Designing a minibinder against a cyanobacterial nucleotidyltransferase

The target, a nucleotidyltransferase from Cyanophyceae, has the sequence: MSNTIAIHPSIHIDCDRLRKLCQHWQIIELALFGSVLREDFRPDSDIDLLITWDAQSHWTLLDFAQMHEDFALLLDRPVDLVSKRAIESSNNPLRRKEILNTAQLIYQK

The starting minibinder, 89 residues long, has the sequence: MSKKKLKKEIRKKALKLLGIDGYKFYRKNFGFTPEEAYKDLESVMKEAGFEPFTKEEYDKIVKEAEKDEDTSPTDKIIAALKLLASLAQ

Predicted complex (target, then binder):
Amino acid sequence: MSNTIAIHPSIHIDCDRLRKLCQHWQIIELALFGSVLREDFRPDSDIDLLITWDAQSHWTLLDFAQMHEDFALLLDRPVDLVSKRAIESSNNPLRRKEILNTAQLIYQK
Amino acid sequence: MSKKKLKKEIRKKALKLLGIDGYKFYRKNFGFTPEEAYKDLESVMKEAGFEPFTKEEYDKIVKEAEKDEDTSPTDKIIAALKLLASLAQ
């Protein structure tokens, strides 16, 4: 079975599981950002995920909590979910530019 | 302490964390405006059986949250939300 994505040399994700989870949460784009893309990534680091949902989605705070748990199970480690909207509206221009210019797309609807 | 009183105390602690840190989580992770965050938090609190923050209380929470850009770790916020969800049943 070779349907996996290597998001880091030490971390592989089943493509079918990723697709089904993204479809469940109405995610249209999912990308990596943060330390997983850099040399300072540690074995105990959280995985930072940049998410764009379908415009018709209506998620509550409790839904976001469940999403965190679902992706943590998929990646077998803690995750930090951040919407693209949050990054684009950030008042930290260096962080905004760095994330948006370096994010690595791993799923697109 | 009875199970009813313990549940009420857990509820209080979850709501206290979700005031300032909940607001930061809405803003930092999901890009909600203060108004969007208030509407969602109001709905979550009502569903869990709590009286929501008044707008005045929430405005104070927003001001306090914006003095300090630090946020609680995501896992702490998620744990509080799971506790709140368990009480909403």

The site on the target combines a helical face (Leu61, Leu62, Phe64, Ala65, His68, Glu69), the adjoining loop (Trp59, Thr60), strand residues (Trp53, Asp80 to Ser83) and nearby Arg85. The binder meets it with helices 1, 2 and 4 and the loop after helix 1. All structures and binding changes here are computed predictions, unconfirmed by measurement. Every replacement is in the binder, and each design is compared with the parent sequence, the best one so far.

Q: Val44 rests against target Leu62, Ile78 against target Ala65 and His68, and Ser43 has no steady partner. What follows from Ser43 to Glu, Val44 to Thr and Ile78 to Val?

A: The design is predicted to bind worse. Thr44 hydrogen-bonds to the target's Leu61 backbone, Val78 keeps the same partners, and Glu43 grazes target Thr60. These contacts do not explain the loss.

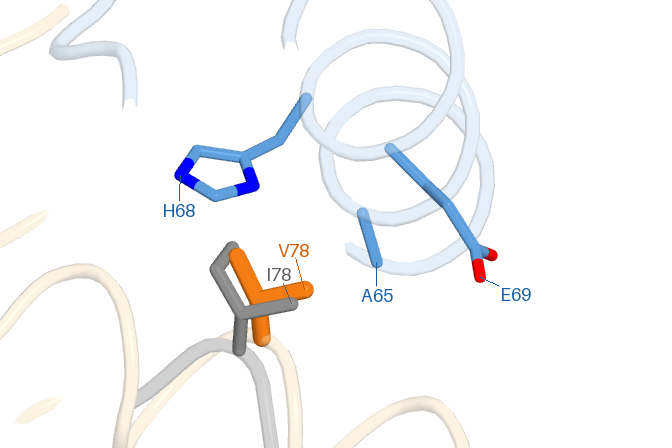
Ile78 to Val near target Ala65, His68 and Glu69, with the old side chain gray, the new one orange and target residues blue. Only one of the repeated predictions is pictured each time, with dashes for its possible hydrogen bonds; some don't hold up in repeat predictions, and the text doesn't count them.

Q: Phe30 packs against target Trp53 and Phe64, its backbone bonding to target Ser83, while Phe32 also meets target Phe64. What about Phe30 to Thr with Phe32 to Leu?

A: Predicted binding is much worse, and no reliable bound arrangement emerges. Removing both rings may leave target Phe64 poorly covered.

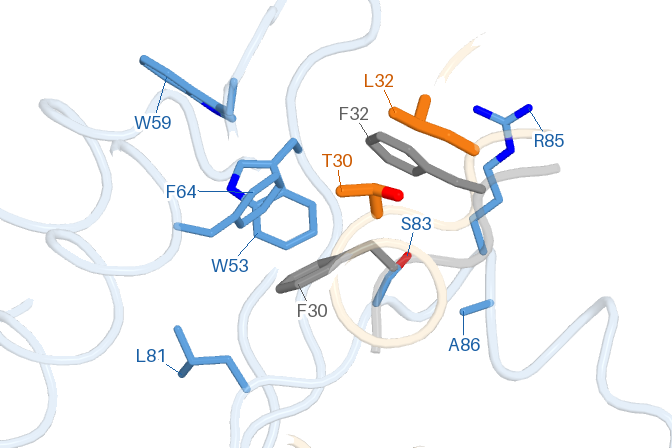
Phe30 to Thr and Phe32 to Leu beside target Trp53, Phe64 and Ser83.

Q: Tyr26 contacts target Leu61, Phe32 target Phe64, and Ile78 target Ala65 and His68; Lys82 forms a salt bridge with target Glu69. How do Tyr26 to Pro, Phe32 to Ser, Ile78 to Gln and Lys82 to Ala fare?

A: This design is predicted to bind far worse, with its placement uncertain. Proline may disrupt helix 1, while the other replacements give up nonpolar surface and a charge pair.

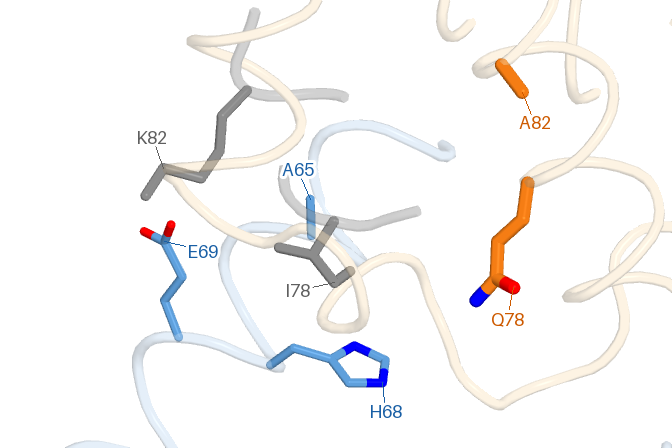
Ile78 to Gln and Lys82 to Ala, laid onto the parent's pose, near target Ala65, His68 and Glu69.

Q: Phe30 lies against target Trp53 and Phe64, and the binder's Leu81 against target Leu61 and Ala65. What happens with Phe30 to His and Leu81 to Phe?

A: The model predicts much worse binding and cannot place the binder with confidence. Histidine may fit poorly, or the new phenyl ring may crowd the target helix.

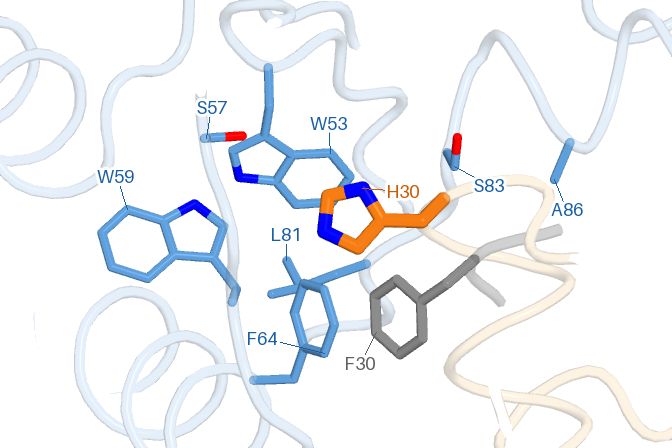
Phe30 to His near target Trp53, Phe64 and Leu81.

Q: Leu18 brushes target Leu61, Tyr26 packs against it, and Phe30 meets target Trp53 and Phe64. What comes of Leu18 to Ile, Tyr26 to Phe and Phe30 to Trp?

A: Binding is predicted to be worse. Ile18 and Phe26 keep their contacts and Trp30 adds target Leu81, but binder Asp40 loses target Thr60 and Leu61, and binder Phe25 trades target His68 for Phe64. The larger ring may shift the binder.

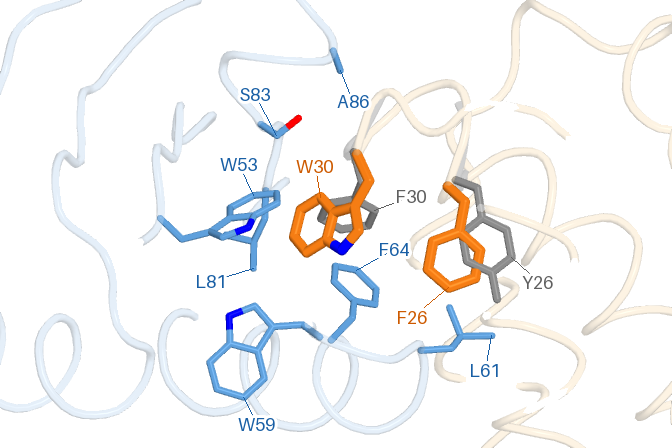
Phe30 to Trp and Tyr26 to Phe among target Trp53, Leu61 and Phe64.

Q: Thr74 touches target His68 and hydrogen-bonds to target Asp80. What if Thr74 to Asn accompanies Phe30 to Trp, at the contact with target Trp53 and Phe64?

A: The pair is predicted to bind worse. Trp30 keeps the old contacts, but Asn74 exchanges both partners for target Phe64. Binder Phe25 again leaves target His68, suggesting that tryptophan disturbs the surrounding fit.

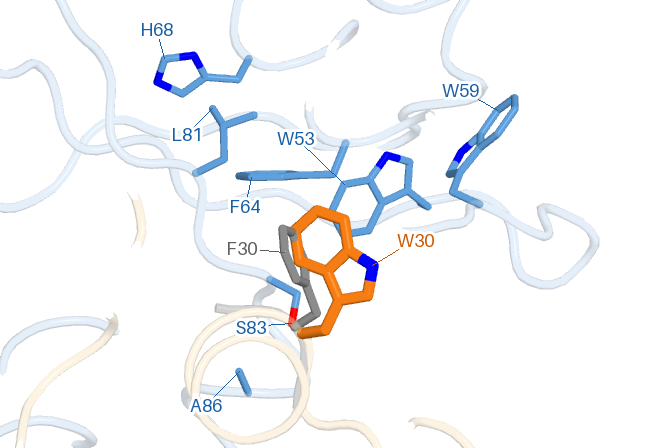
Phe30 to Trp near target Trp53, Phe64 and His68.

Q: Phe25 lies against target Leu61 and His68, and Tyr26 against target Leu61. What do Phe25 to Tyr and Tyr26 to Leu do?

A: This design is predicted to bind better and becomes the parent sequence. Tyr25 retains only target Leu61, but Leu26 reaches both Leu61 and Phe64, and binder Phe30 gains target Leu81. Leucine may nestle more closely into this nonpolar patch, although neither replacement is tested alone.

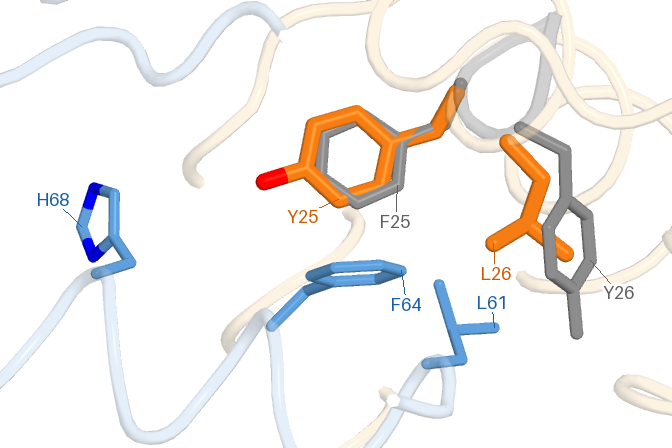
Phe25 to Tyr and Tyr26 to Leu facing target Leu61, Phe64 and His68.

Q: Loop residue Thr33 grazes target Arg85, and Ile78 covers target Ala65 and His68. How about Thr33 to Ser with Ile78 to Leu?

A: The prediction is for much worse binding. Leu78 keeps its partners, but Ser33 has none. The binder's Phe30 and Gly31 lose backbone bonds to target Ser83 and Arg85, and its Glu36 loses a salt bridge to that arginine. The loop may have slipped out of position.

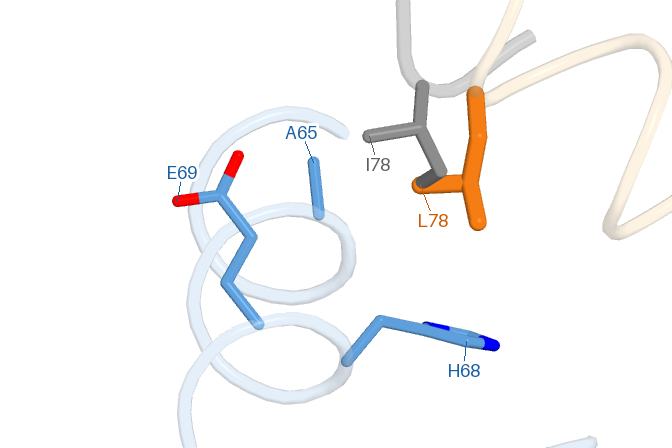
Ile78 to Leu beside target Ala65, His68 and Glu69.

Q: Leu26 contacts target Leu61 and Phe64, Phe30 target Trp53, Phe64 and Leu81, and Glu47 just reaches target Leu62. What results from Leu26 to His, Phe30 to Tyr and Glu47 to Gln?

A: It is predicted to bind far worse, without a dependable model of the complex. The new polar groups at 26 and 30 may be buried without hydrogen-bond partners.

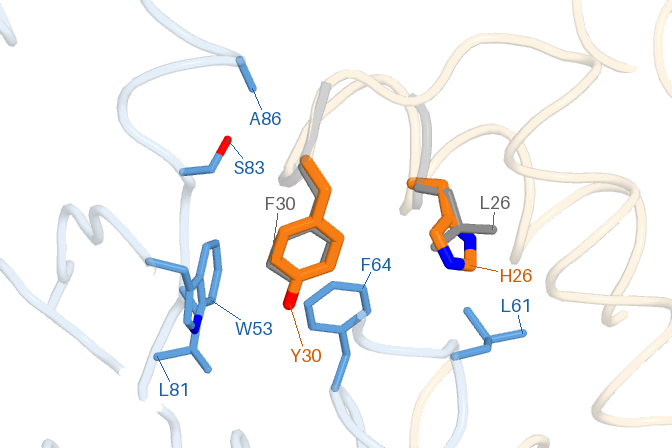
Phe30 to Tyr and Leu26 to His near target Trp53, Leu61 and Phe64.

Q: Phe30 still meets target Trp53, Phe64 and Leu81, and Asp40 target Thr60 and Leu61. Thr74 skims target His68 and Asp80, while Ile78 covers target Ala65 and His68. What of Phe30 to Gln, Asp40 to Asn, Thr74 to Ile and Ile78 to Val?

A: Binding is predicted to be better, and all four enter the parent sequence. Gln30 stays against target Phe64 and hydrogen-bonds to the target's Trp53 and Leu81 backbone. Asn40 bonds to the target backbone at Trp59 and Leu61. Ile74 takes over target Ala65 and His68 as Val78 recedes, and binder Tyr25 gains target Phe64 and His68, though binder Leu81 loses its packing. Well-paired amides plausibly help, but the credit cannot be divided.

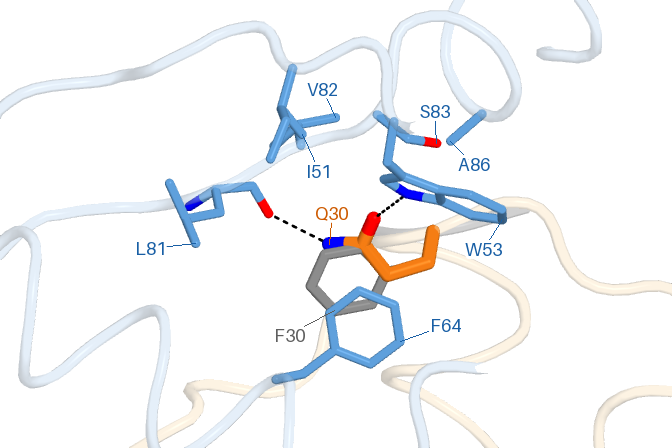
Phe30 to Gln among target Trp53, Phe64, Leu81 and Ser83.

Q: Leu18 brushes target Leu61, Tyr25 spans target Leu61, Phe64 and His68, Gln30 bonds to target Trp53 and Leu81, and Ile74 covers target Ala65 and His68. What follows from Leu18 to Ile, Tyr25 to Ala, Gln30 to Arg and Ile74 to Leu?

A: The design is predicted to bind much worse, and its position is unresolved. Alanine removes a broad contact, and arginine is probably too long and charged for glutamine's niche.

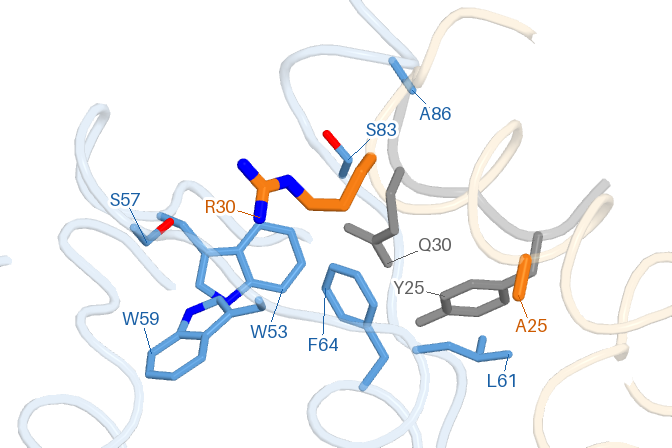
Gln30 to Arg and Tyr25 to Ala near target Trp53, Leu61 and Phe64.

Q: Asn29 pairs backbone to backbone with target Ser83, and Val44 now rests on target Leu61. How do Asn29 to Lys and Val44 to Thr fare?

A: The pair is predicted to bind better and is carried forward. Lys29 keeps the backbone pairing and adds a salt bridge to target Asp80, while Thr44 adds a hydrogen bond to the target's Leu61 backbone. These gains seem to outweigh a few losses, including binder Tyr25's bond to target His68. Thr44 also appeared in the first design, so its value may depend on its company.

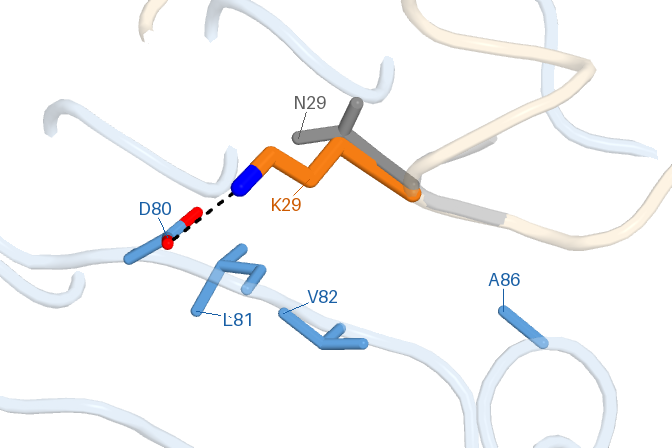
Asn29 to Lys near target Asp80, Leu81 and Val82.

Q: Lys5 and Asp21 have no steady target contact, and Phe32 now only skims target Phe64 and Arg85. What happens with Lys5 to Gly, Asp21 to Glu and Phe32 to Tyr?

A: Better binding is predicted, making this the parent sequence. Tyr32 adds a faint touch on target Trp59, while Gly5 and Glu21 stay off the target. The contacts offer no clear explanation.

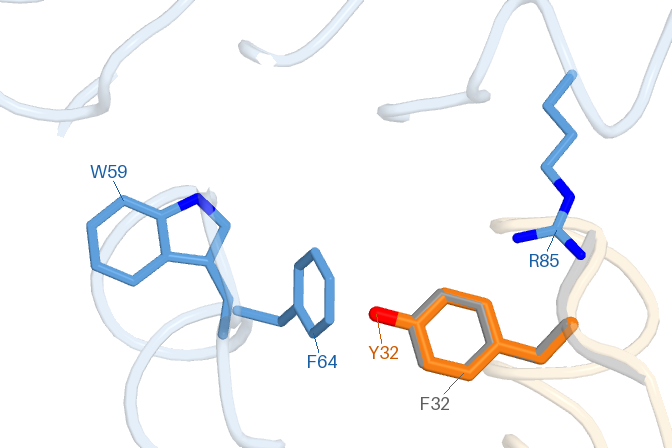
Phe32 to Tyr near target Trp59, Phe64 and Arg85.

Q: Lys29 pairs with target Asp80 and Ser83, and the binder's Leu81 now sits on target Leu62. What about Lys29 to Arg and Leu81 to Arg?

A: This is predicted to bind worse. Arg29 keeps the salt bridge and Arg81 adds bonds to target Gln66 and Glu69, but binder Tyr25 leaves target Leu61. Exposed polar contacts may not repay that lost packing.

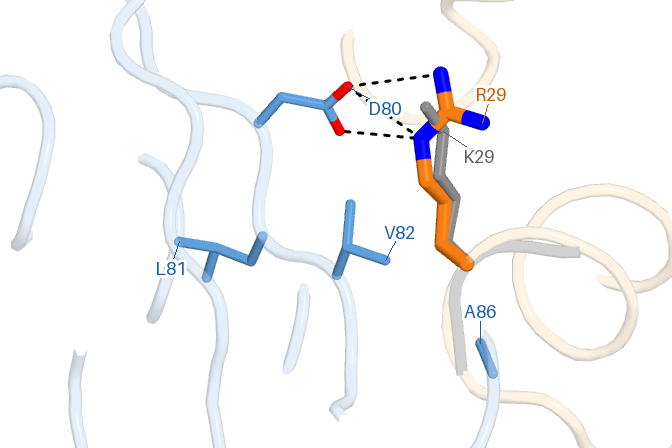
Lys29 to Arg near target Asp80, Leu81 and Val82.

Q: Glu36 forms a salt bridge with target Arg85, and binder Leu81 contacts target Leu62. What do Glu36 to Asp and Leu81 to Ile do?

A: Predicted binding is worse. Ile81 keeps its partner, but Asp36 loses the bridge, probably because it is too short. The backbone bond to target Arg85 also moves from binder Gly31 to Gln30.

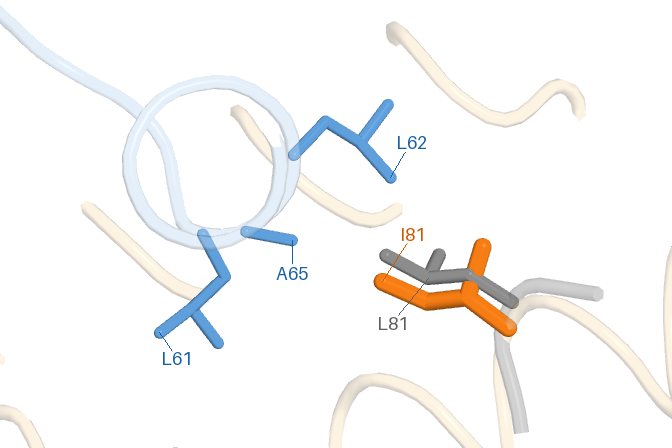
Leu81 to Ile beside target Leu61, Leu62 and Ala65.

Q: Val78 meets target Ala65, and binder Leu81 target Leu62. What comes of Val78 to Leu with Leu81 to Trp?

A: The design is predicted to bind worse. Both partners remain and Leu78 adds target Glu69, so the contacts leave this unexplained. Extra bulk may sit awkwardly between the helices.

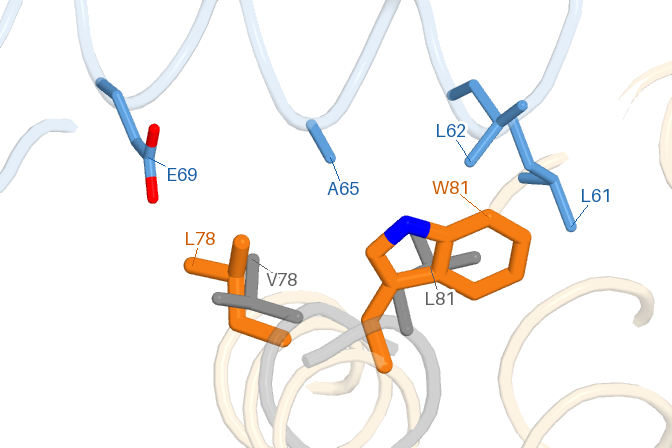
Val78 to Leu and Leu81 to Trp facing target Leu62, Ala65 and Glu69.

Q: The backbone of Gly31 bonds to target Arg85, and Ala48 grazes target Leu62. How do Gly31 to Trp and Ala48 to Trp fare?

A: They are predicted to bind far worse. Trp31 covers target Arg85, Ala86 and Ser89, and Trp48 packs against target Leu62. Yet binder Gln30 loses target Ser83 and binder Tyr25 loses target Leu61. The turn may need glycine's flexibility, or the rings may displace the binder.

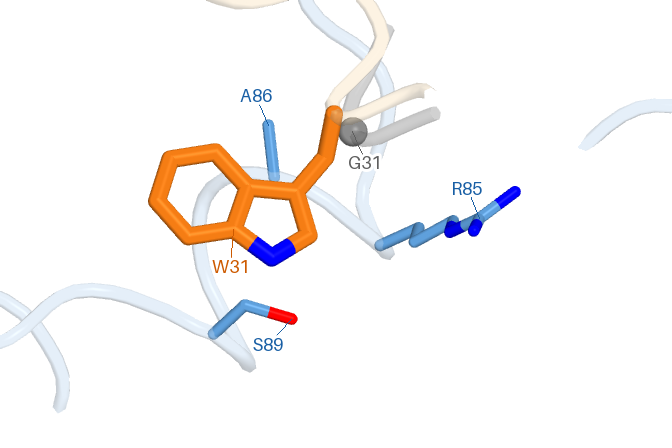
Gly31 to Trp beside target Arg85, Ala86 and Ser89.

Q: Ser43 skims target Thr60, and Ile77 target Leu61. Glu47 bonds to target Thr60 near the like-charged Asp63 and, with binder Leu81, contacts target Leu62. What results from Ser43 to Arg, Glu47 to Asp, Ile77 to Pro and Leu81 to Met?

A: Binding is predicted to be worse. Arg43 and Asp47 only brush the target, while Pro77 and Met81 make no steady contact. Aspartate probably falls short of target Thr60, and proline may distort helix 4.

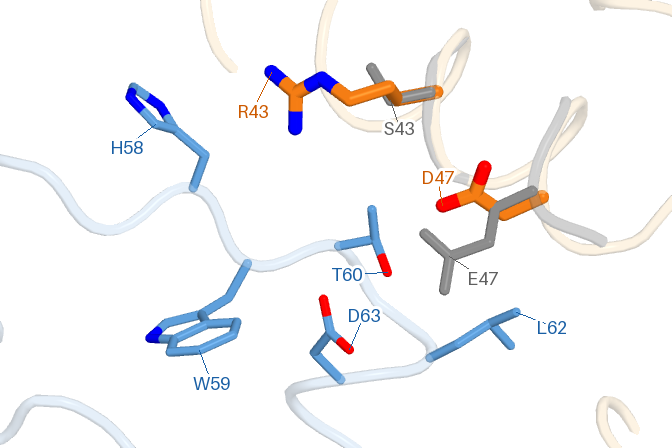
Glu47 to Asp and Ser43 to Arg near target Trp59, Thr60, Leu62 and Asp63.

The best design overall is the one that introduces Gly5, Glu21 and Tyr32. It retains Tyr25, Leu26, Lys29, Gln30, Asn40, Thr44, Ile74 and Val78, has a confidently modelled interface, and is predicted to bind far better than the start.

Its sequence is: MSKKGLKKEIRKKALKLLGIEGYKYLRKKQGYTPEEAYKNLESTMKEAGFEPFTKEEYDKIVKEAEKDEDTSPIDKIVAALKLLASLAQ

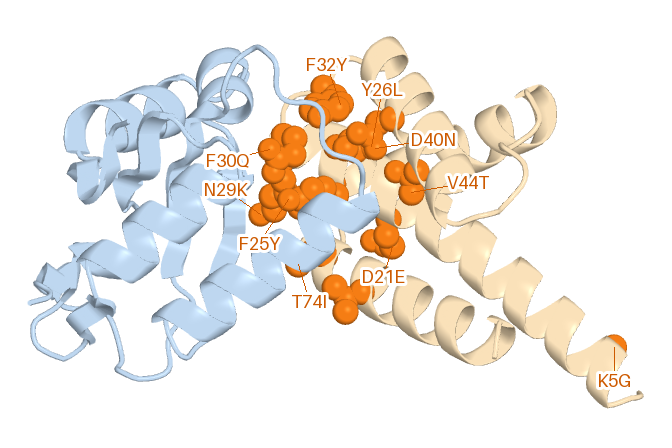
The final complex, with the target pale blue, the binder pale orange and side chains that differ from the start as orange spheres.

What does this target want from a binder? The predictions favor an aromatic residue at binder position 25 and leucine at 26 over target Leu61 and Phe64. Modest aliphatic side chains at 74, 78 and 81 suit target His68, Ala65 and Leu62, respectively.

Around that patch, they favor polar groups with partners in reach: Gln30 for the target's Leu81 backbone, Asn40 and Thr44 for its Trp59 and Leu61 backbone, and Glu47 for its Thr60. Binder Lys29 and Glu36 complement target Asp80 and Arg85, while the binder backbone from 29 to 31 holds target Ser83 and Arg85.

Since replacements always come in groups, the warnings are inferences. The predictions argue against proline within the helices, shortened acids at 36 and 47, loss of the rings at 25 and 32, and added bulk at 30, 31 or 81. Extra contacts seem to offer little when they displace the ones already holding the interface.